# A two-helix minibinder on the RuBisCO chaperone RbcX

The target is RbcX from Cyanophyceae, a chaperone that helps RuBisCO assemble, and the binder is a 63-residue minibinder.

Target sequence: MYPKQVAAETAKVLQSYLTYQAIKTIIAQLAETNPPMALWLTEYSSGNKVQDGEAYLQGLMLEHKDLVIRILEVRENLAEQVLDFLPEMVRQNLQQSGLHNRRQLLERLTRSLPPDSDTPNSNIS

Starting binder sequence: MSEEEKEELRKMLIIFFLMIARILLEFLSDMIPEDSPFYKKAKKLKDKAEEMIEEIEEELEEQ

Computed backbone of the complex, before any changes:
Amino acid sequence: MYPKQVAAETAKVLQSYLTYQAIKTIIAQLAETNPPMALWLTEYSSGNKVQDGEAYLQGLMLEHKDLVIRILEVRENLAEQVLDFLPEMVRQNLQQSGLHNRRQLLERLTRSLPPDSDTPNSNIS
Amino acid sequence: MSEEEKEELRKMLIIFFLMIARILLEFLSDMIPEDSPFYKKAKKLKDKAEEMIEEIEEELEEQ
């Protein structure tokens, strides 16, 4: 398995899990507002369907476009929460590992970013 | 850059992206119940990422 494949598979696992969590959220909301639909969606979600979140949503789109939109909105909110924590998780991991190569990598990557104050003696502008 | 410096940078970039994947997979593994098929997928992939990182780090040390 190549590094690109690990990254792609990781994105798929994250997306599938967040889709699963979004579906659970919507079922819980429907149980309060539309119990027959909550039951239907629970049955539709049974078995292995939720393991492939994109196929699940494509099939659901054929019958209940509104539910797909709601699921995607919840999933996006969950994804934003993960992304809010990601920079701190990376920073903590690099500090805790103590591995010299990983710290050196961080320094080299930040040095490659365009810094605001990097212009030598542009001084006035 | 020399060819040696280019290869070293490439390996370090690969390690960086593998570390991001490992961190996300560890986060997911902590949230997912152990009897879920999502847990098994996340754990297996995390183990693969860790293994690849270690292999590349050994290559860097041999240089």
């Amino acid at each position: 398995m190549y590094p690109k494949q690990v990254a792609a598979e990781t994105a798929k696992v994250l997306q599938s899990y967040l889709t699963y969590q979004a579906i659970k959220t919507i079922i819980a909301q429907l149980a309060e507002t539309n119990p027959p639909m909550a039951l239907w969606l629970t049955e539709y979600s049974s078995g292995n369907k939720v393991q492939d979140g994109e196929a699940y949503l494509q099939g659901l789109m054929l019958e209940h476009k509104d539910l797909v939109i709601r699921i995607l909105e919840v999933r996006e909110n969950l994804a934003e929460q993960v992304l809010d924590f990601l920079p701190e998780m990376v920073r903590q991991n690099l500090q805790q590992s103590g591995l010299h190569n990983r710290r050196q990598l961080l320094e080299r990557l930040t040095r490659s970013l365009p810094p605001d104050s990097d212009t030598p003696n542009s001084n006035i502008s | 850059m020399s060819e040696e410096e280019k290869e070293e940078l490439r390996k370090m970039l690969i390690i960086f992206f593998l570390m991001i994947a490992r961190i996300l997979l560890e986060f997911l593994s902590d949230m997912i119940p152990e009897d879920s098929p999502f847990y098994k997928k996340a754990k297996k992939l995390k183990d693969k990422a860790e293994e690849m990182i270690e292999e590349i780090e050994e290559e860097l040390e041999e240089q």

Structures and outcomes alike come from a structure prediction model; no assay has measured any of this binding.

The site on RbcX is mostly helical. One part is the chain's N-terminal stretch, from Met1 through a helix that carries Pro3, Val6, Glu9, Thr10, Val13, Leu14, Tyr17 and Tyr20. The other is a later helical region with Val82, Leu86, Met89, Val90, Asn93 and Leu94, then Arg102, Leu105 and Arg108. Much of this surface is greasy, with polar and charged groups among the hydrophobic ones.

In the starting design, binder helix 1 touches both parts. Its Leu18 packs on target Pro3 and Val6, its Ile23 packs on Met89, Val90 and Asn93, and its Arg22 hydrogen-bonds to Asn93. Binder helix 2 lies along the N-terminal part, with Phe38 against Ser16, Tyr17, Tyr20 and Gln51, Leu45 near Met1 to Thr10, and Met52 by Tyr2, Pro3 and Val6. Each trial below is compared with the running best, which at first is this design.

## Helix 2 along the target's N-terminal helix

Trial 1 combines leucine 25 to asparagine, phenylalanine 38 to isoleucine and lysine 44 to tyrosine. The triple mutant ranks worse than the running best, which stands. Before the change, binder Leu25 packs on target Thr10, Phe38 covers Ser16, Tyr17, Tyr20 and Gln51, and Lys44 has no steady partner. Afterwards the model places none of the new side chains with confidence. Asparagine is polar where leucine was greasy, which may be part of the problem, but the trial cannot separate the three mutations.

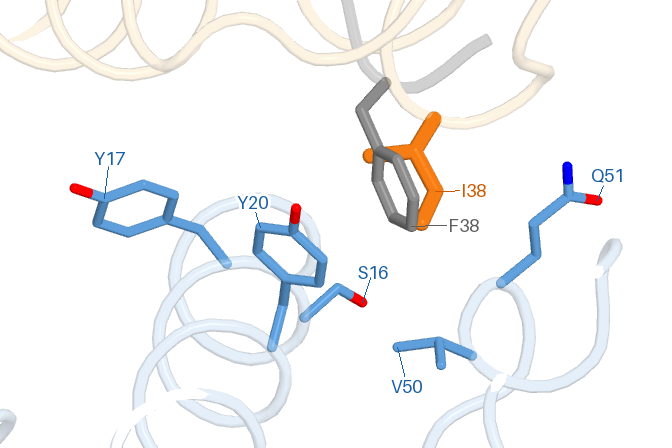
Phenylalanine 38 to isoleucine, with target residues Ser16, Tyr17, Tyr20, Val50 and Gln51; the old side chain is gray, the new one orange and the target blue. These views use one predicted model apiece and draw its polar contacts as dashes; the description keeps to bonds found in a majority of the models.

Trial 2 is a single mutation, methionine 52 to arginine, and it is predicted to impair binding. The running best is unchanged. Met52 rests on target Tyr2, Pro3 and Val6, while the arginine has no reliable predicted position. A likely reason is charge: arginine brings a positive group to a patch that had been filled by a greasy side chain.

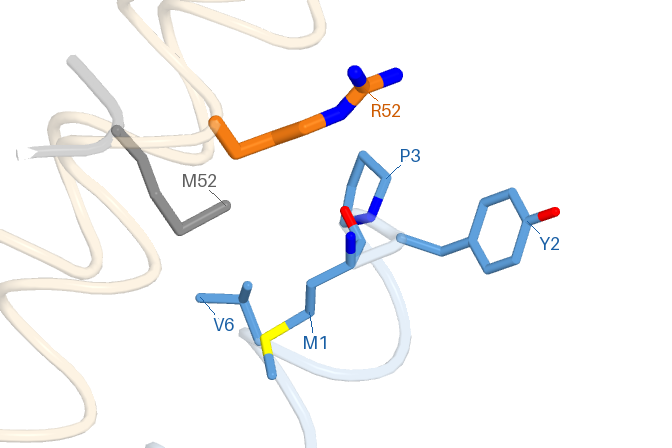
Methionine 52 to arginine, with target residues Met1, Tyr2, Pro3 and Val6.

## The first turns of helix 1

Trial 3 changes isoleucine 14 to valine and ranks level with the running best, so the mutation is not carried forward. Both side chains pack on target Pro3. Valine is only slightly smaller and just as hydrophobic, which probably explains why so little changes.

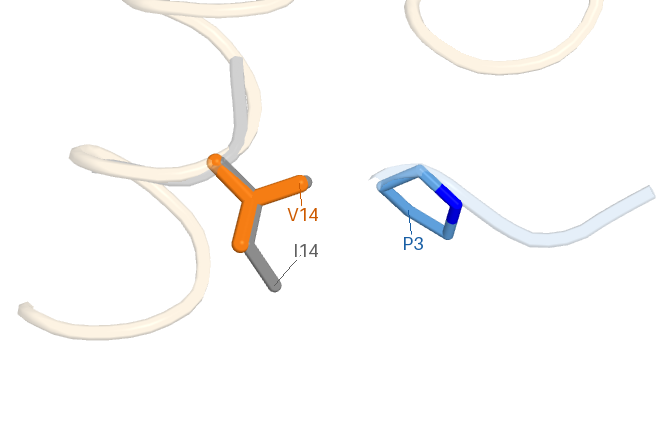
Isoleucine 14 to valine, with the old binder laid onto the new pose and target residue Pro3 drawn.

Trial 4 changes methionine 12 to leucine, again with no real difference expected in binding, and the running best stays. Met12 packs on target Leu105; the leucine makes only a light contact with neighboring Leu106. One hydrophobic side chain replaces another, and this edge of the interface seems to tolerate the shift.

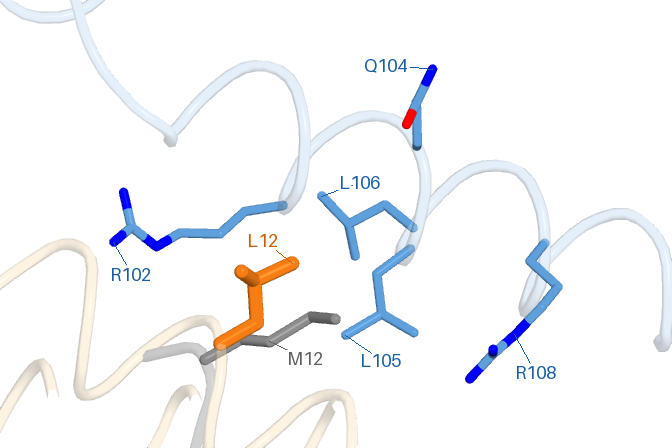
Methionine 12 to leucine, with target residues Arg102, Gln104, Leu105, Leu106 and Arg108.

Trial 5 joins leucine 13 to phenylalanine, leucine 18 to glutamate and phenylalanine 38 to histidine. Together they are expected to make a weaker binder, and none is kept. Leu13 had no steady contact with the target, but Leu18 packed on Pro3 and Val6, and Phe38 on Ser16, Tyr17, Tyr20 and Gln51. The model is unsure where any of the replacements sit. Putting a charged glutamate against proline and valine is a plausible cost, though the other two mutations may share the blame.

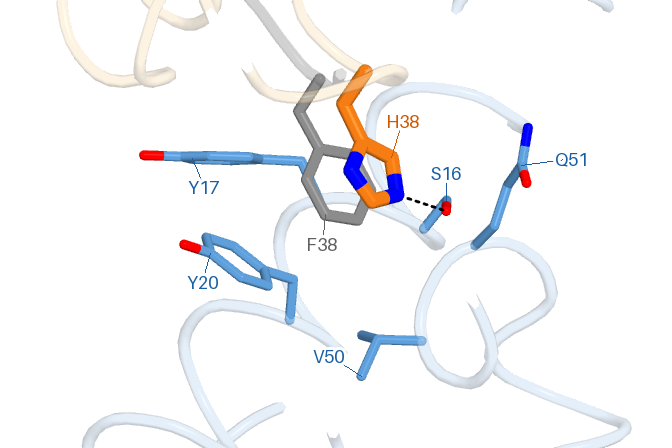
Phenylalanine 38 to histidine, with target residues Ser16, Tyr17, Tyr20, Val50 and Gln51.

## From the end of helix 1 back to its middle

Trial 6 brings leucine 28 to isoleucine, isoleucine 32 to leucine and glutamate 55 to lysine. The set ranks better, and all three mutations are carried forward. Binder residue 28 keeps its packing on target Leu14 and Tyr17 and adds Val13. Residue 32, in the loop after helix 1, trades packing on Tyr17 for a slight touch on Tyr20. Residue 55 has no steady target contact before or after. Unmutated Leu25 also gains packing on Val13. The fuller hydrophobic contact around Val13 may be what helps, but the trial does not show which mutation matters.

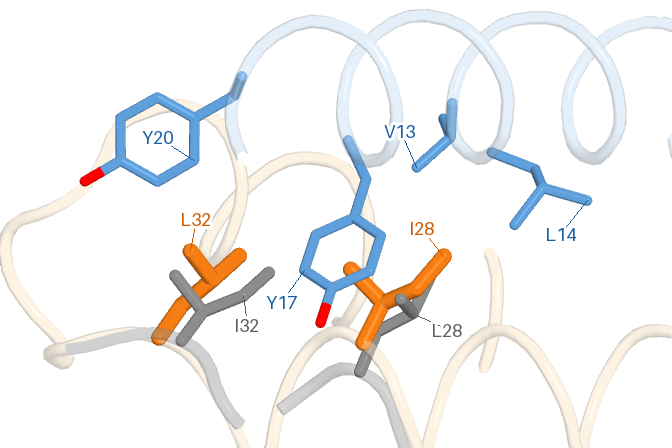
Leucine 28 to isoleucine and isoleucine 32 to leucine, with target residues Val13, Leu14, Tyr17 and Tyr20.

Trial 7 changes isoleucine 20 to valine and leaves the predicted ranking about where it was; the running best keeps isoleucine. Either side chain packs on target Leu86. As the two are close in size and equally greasy, a near tie is unsurprising.

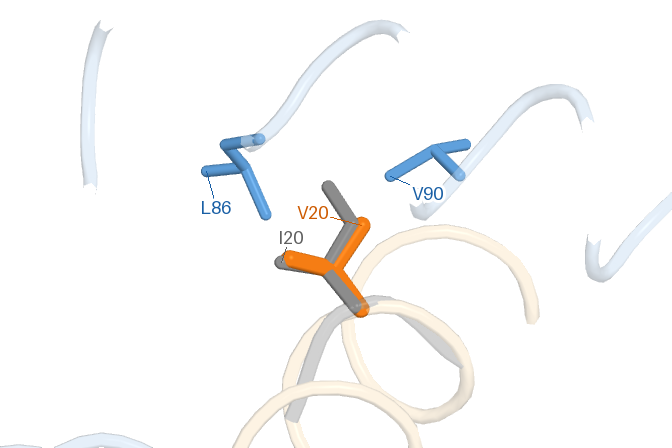
Isoleucine 20 to valine, with target residues Leu86 and Val90.

Trial 8 combines arginine 22 to isoleucine, isoleucine 23 to tyrosine and leucine 60 to phenylalanine. It ranks far worse, and the running best stands. Arg22 had hydrogen-bonded to target Asn93, and Ile23 had packed on Met89, Val90 and Asn93, whereas Leu60 had no steady target contact. All three new side chains lack a dependable placement. Isoleucine's side chain cannot form the hydrogen bond that arginine made, and tyrosine is much bulkier than isoleucine; either could contribute to the large drop.

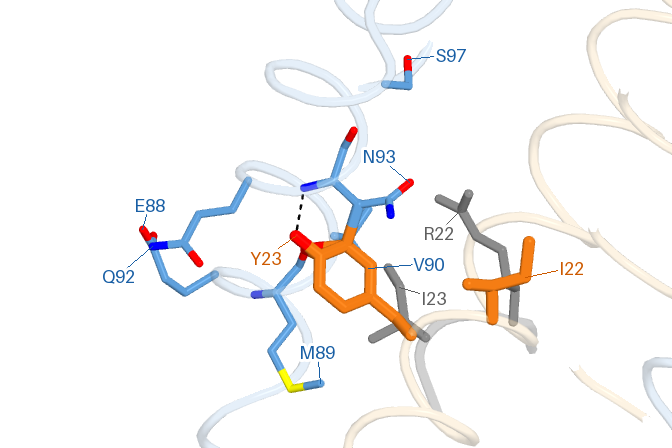
Arginine 22 to isoleucine and isoleucine 23 to tyrosine, with target residues Glu88, Met89, Val90, Gln92, Asn93 and Ser97.

## Around Glu9 and Leu86

Trial 9 changes leucine 45 to valine, and the outcome is roughly even with the running best, which is retained. In the running best, Leu45 packs on target Val6, Glu9 and Thr10; the shorter valine keeps only Glu9. The contacts do not explain why this loss appears to cost so little.

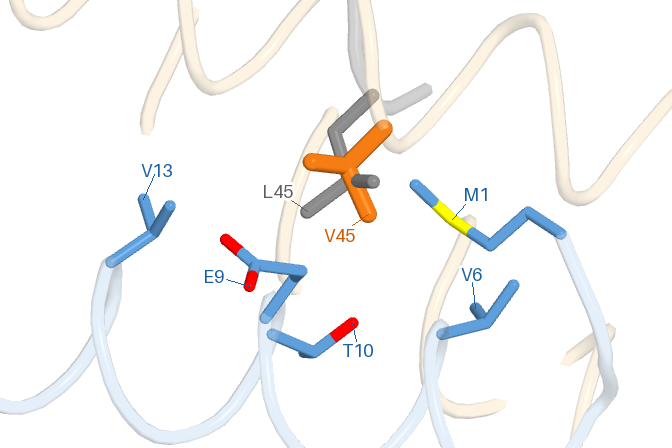
Leucine 45 to valine, with target residues Met1, Val6, Glu9, Thr10 and Val13.

Trial 10 takes methionine 12 to valine, leucine 24 to phenylalanine and lysine 41 to leucine. The combination is expected to hurt binding badly, and nothing is carried forward. Met12 had packed on target Leu105, Leu24 on Leu86 and Lys41 on Val13. In the variant, the model commits to no position for any of them. Phenylalanine is larger than leucine and may not fit beside Leu86, but that is only one candidate among three.

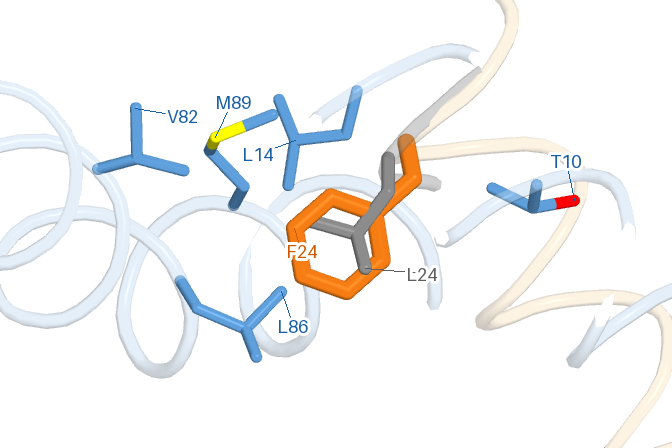
Leucine 24 to phenylalanine, with target residues Thr10, Leu14, Val82, Leu86 and Met89.

Trial 11 combines leucine 45 to glutamate, lysine 48 to isoleucine and glutamate 57 to arginine. It ranks worse, leaving the running best in place. Leu45 had packed on target Val6, Glu9 and Thr10, and Lys48 on Met1, while Glu57 had no steady contact. The new side chains are all placed without confidence. A glutamate at 45 would bring negative charge toward target Glu9, which is also negative, so repulsion is a reasonable suspicion. The trial does not isolate it.

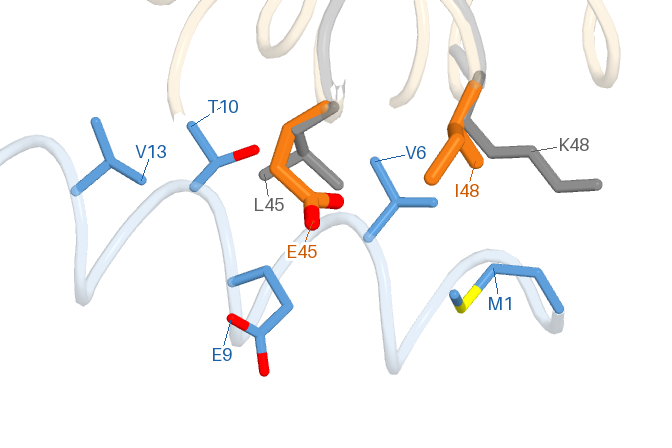
Leucine 45 to glutamate and lysine 48 to isoleucine, with target residues Met1, Val6, Glu9, Thr10 and Val13.

## Tyr17 at one end, Pro3 at the other

Trial 12 changes methionine 31 to isoleucine and is predicted to impair binding; methionine stays. Met31, near the end of helix 1, packs on target Tyr17, while the isoleucine's position is uncertain. Both residues are hydrophobic, so lost greasiness is an unlikely cause. Isoleucine's stiffer, branched side chain may simply suit the spot less well.

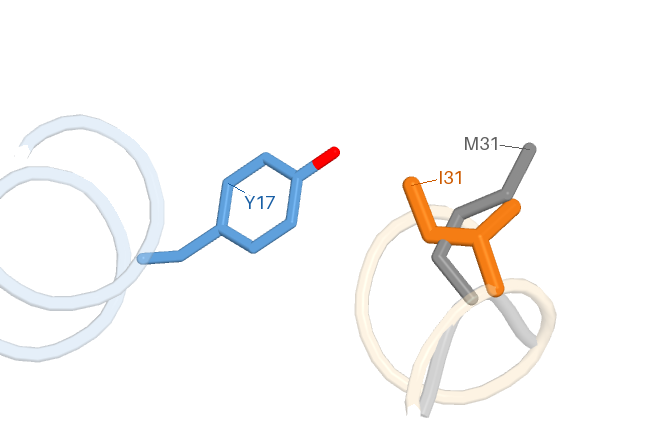
Methionine 31 to isoleucine, with target residue Tyr17.

Trial 13 pairs leucine 18 to phenylalanine with glutamate 57 to tyrosine, and the pair ranks far worse. The running best does not change. Leu18 packs on target Pro3 and Val6, and Glu57 has no steady contact at this stage. Neither new ring is placed convincingly. The phenylalanine may be too large for the space leucine filled, though the tyrosine could also be at fault.

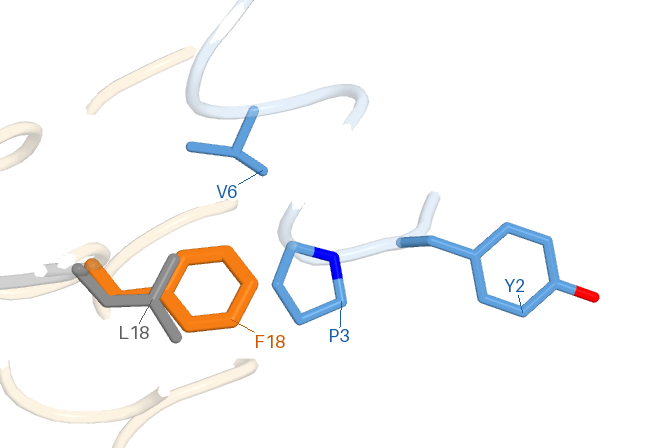
Leucine 18 to phenylalanine, with the variant laid onto the earlier design's pose and target residues Tyr2, Pro3 and Val6 drawn.

Trial 14 pairs lysine 44 to tyrosine with methionine 52 to leucine. This double mutant is expected to be a stronger binder, and both mutations join the running best. Tyr44 grazes target Met1, where the lysine had no steady partner. Leu52 keeps the packing on Pro3 but gives up Met1, Tyr2 and Val6, and unmutated Leu45 loses Val6 and Thr10. On balance the listed contacts shrink, so they do not account for the gain, and credit cannot be divided between the two mutations.

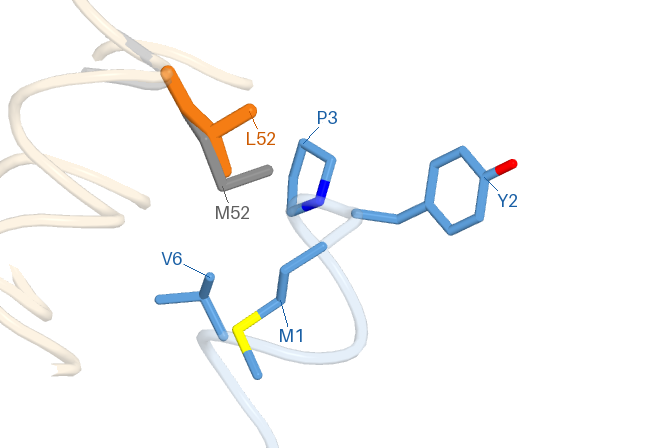
Methionine 52 to leucine, with target residues Met1, Tyr2, Pro3 and Val6.

Trial 15 changes methionine 31 to glycine and ranks better, so glycine is carried forward. The methionine's packing on target Tyr17 gives way to faint contact with Tyr17 and Gln21. Elsewhere on helix 1, Met19 gains packing on Leu94 and Phe27 on Val82. Removing the side chain may relieve crowding near Tyr17 and let the rest of the helix pack better, an idea that also fits the poor result with branched isoleucine.

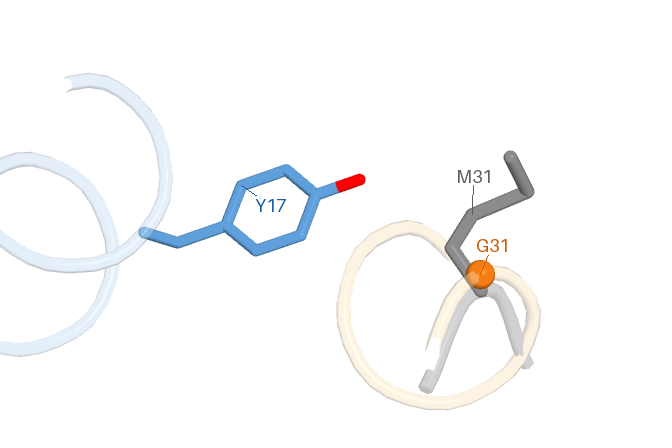
Methionine 31 to glycine, with target residue Tyr17.

Trial 16 changes isoleucine 14 to aspartate, and binding is predicted to be much the same; the running best keeps isoleucine. The aspartate still packs on target Pro3, although binder Glu57 loses a hydrogen bond to Asn101. A charged group normally suits a greasy contact poorly, so the near tie suggests that this position contributes little.

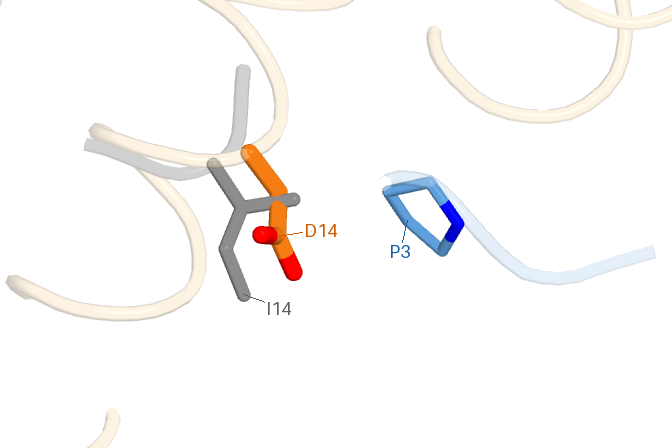
Isoleucine 14 to aspartate, with target residue Pro3.

## Helix 2 from Met1 to Tyr17

Trial 17 changes leucine 45 to tyrosine and ends about level with the running best, which keeps leucine. Both side chains pack on target Met1 and Glu9. Around them, Leu25 gains Val13, while Phe27 loses Val82 and Lys41 loses its salt bridge with Glu9. These gains and losses may roughly cancel.

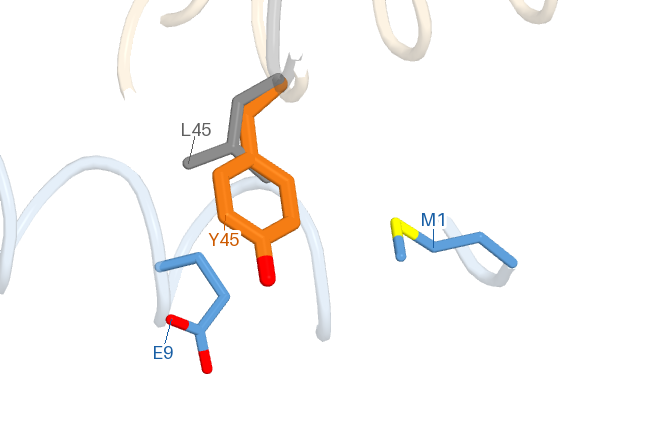
Leucine 45 to tyrosine, with the old binder laid onto the new pose and target residues Met1 and Glu9 drawn.

Trial 18 changes phenylalanine 38 to isoleucine, alone this time. It is predicted to improve binding, and the mutation is kept. Isoleucine holds on to target Ser16 and Tyr17 but drops Tyr20 and Gln51, and Glu57 loses its hydrogen bond to Asn101. In return, helix 1 gains packing: Met12 on Leu109, Ile20 on Leu86 and Leu25 on Val13. The smaller side chain may allow a better overall fit. The same mutation was part of the weaker triple in trial 1, in an earlier design and beside asparagine 25, so its value may depend on its surroundings.

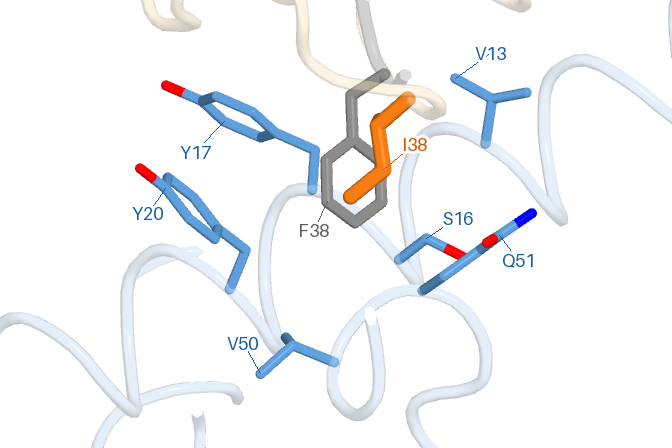
Phenylalanine 38 to isoleucine, with target residues Val13, Ser16, Tyr17, Tyr20, Val50 and Gln51.

## The complete interface

The trial 18 design is the overall best and ranks far better than the start. It carries isoleucine 28, glycine 31, leucine 32, isoleucine 38, tyrosine 44, leucine 52 and lysine 55.

Final binder sequence: MSEEEKEELRKMLIIFFLMIARILLEFISDGLPEDSPIYKKAKYLKDKAEELIEKIEEELEEQ

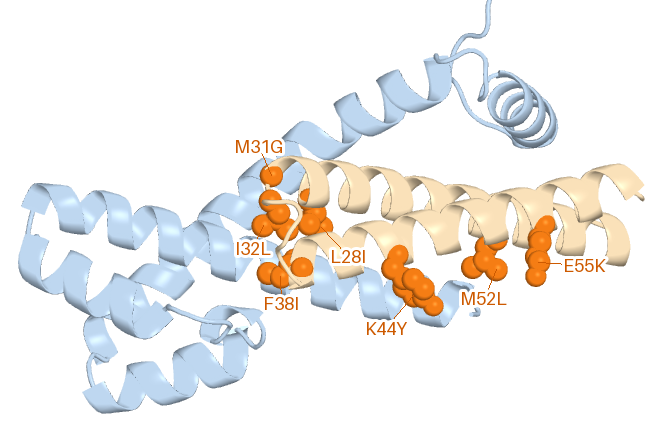
The whole final complex, with the target pale blue, the binder pale orange and the side chains that differ from the start shown as orange spheres.

Its predicted interface has a greasy center with charged pairs around it. Binder Glu8 forms a salt bridge with target Arg108, Glu57 with Arg102, and Lys41 with Glu9. Arg22 still hydrogen-bonds to Asn93, despite lying close to the like-charged Arg102. The backbone of Gly31 hydrogen-bonds to Gln21.

## What this target wants from a binder

The predictions favor a helix 1 with a continuous hydrophobic face. Leucine at 18 meets Pro3 and Val6, isoleucine or valine at 20 meets Leu86, and isoleucine at 23 meets Met89 and Val90. Leucine at 24 and 25 and isoleucine at 28 extend that face toward Leu86, Thr10, Val13 and Tyr17. Larger rings at 18, 23 and 24 appear only in combinations that rank far worse, so they are best avoided, with the caution that none was tried alone. Arginine 22 is worth keeping for Asn93, with the same doubt.

Near Tyr17, small or compact side chains do well: glycine at 31, where isoleucine is predicted to hurt, and isoleucine at 38 in the later design. At 52, near Pro3, the predictions favor a greasy residue and speak against arginine; leucine is a good choice, though its benefit was seen only together with tyrosine 44.

Some positions are forgiving. Residue 14 accepts isoleucine, valine or aspartate beside Pro3, and residue 45 accepts leucine, valine or tyrosine near Glu9. Glutamate at 45 is a poor bet, since it appeared in a weaker combination and would face a like charge. Methionine 12 can become leucine with little expected change. Charge seems most useful around the greasy center, where it can pair with Glu9, Arg102 and Arg108.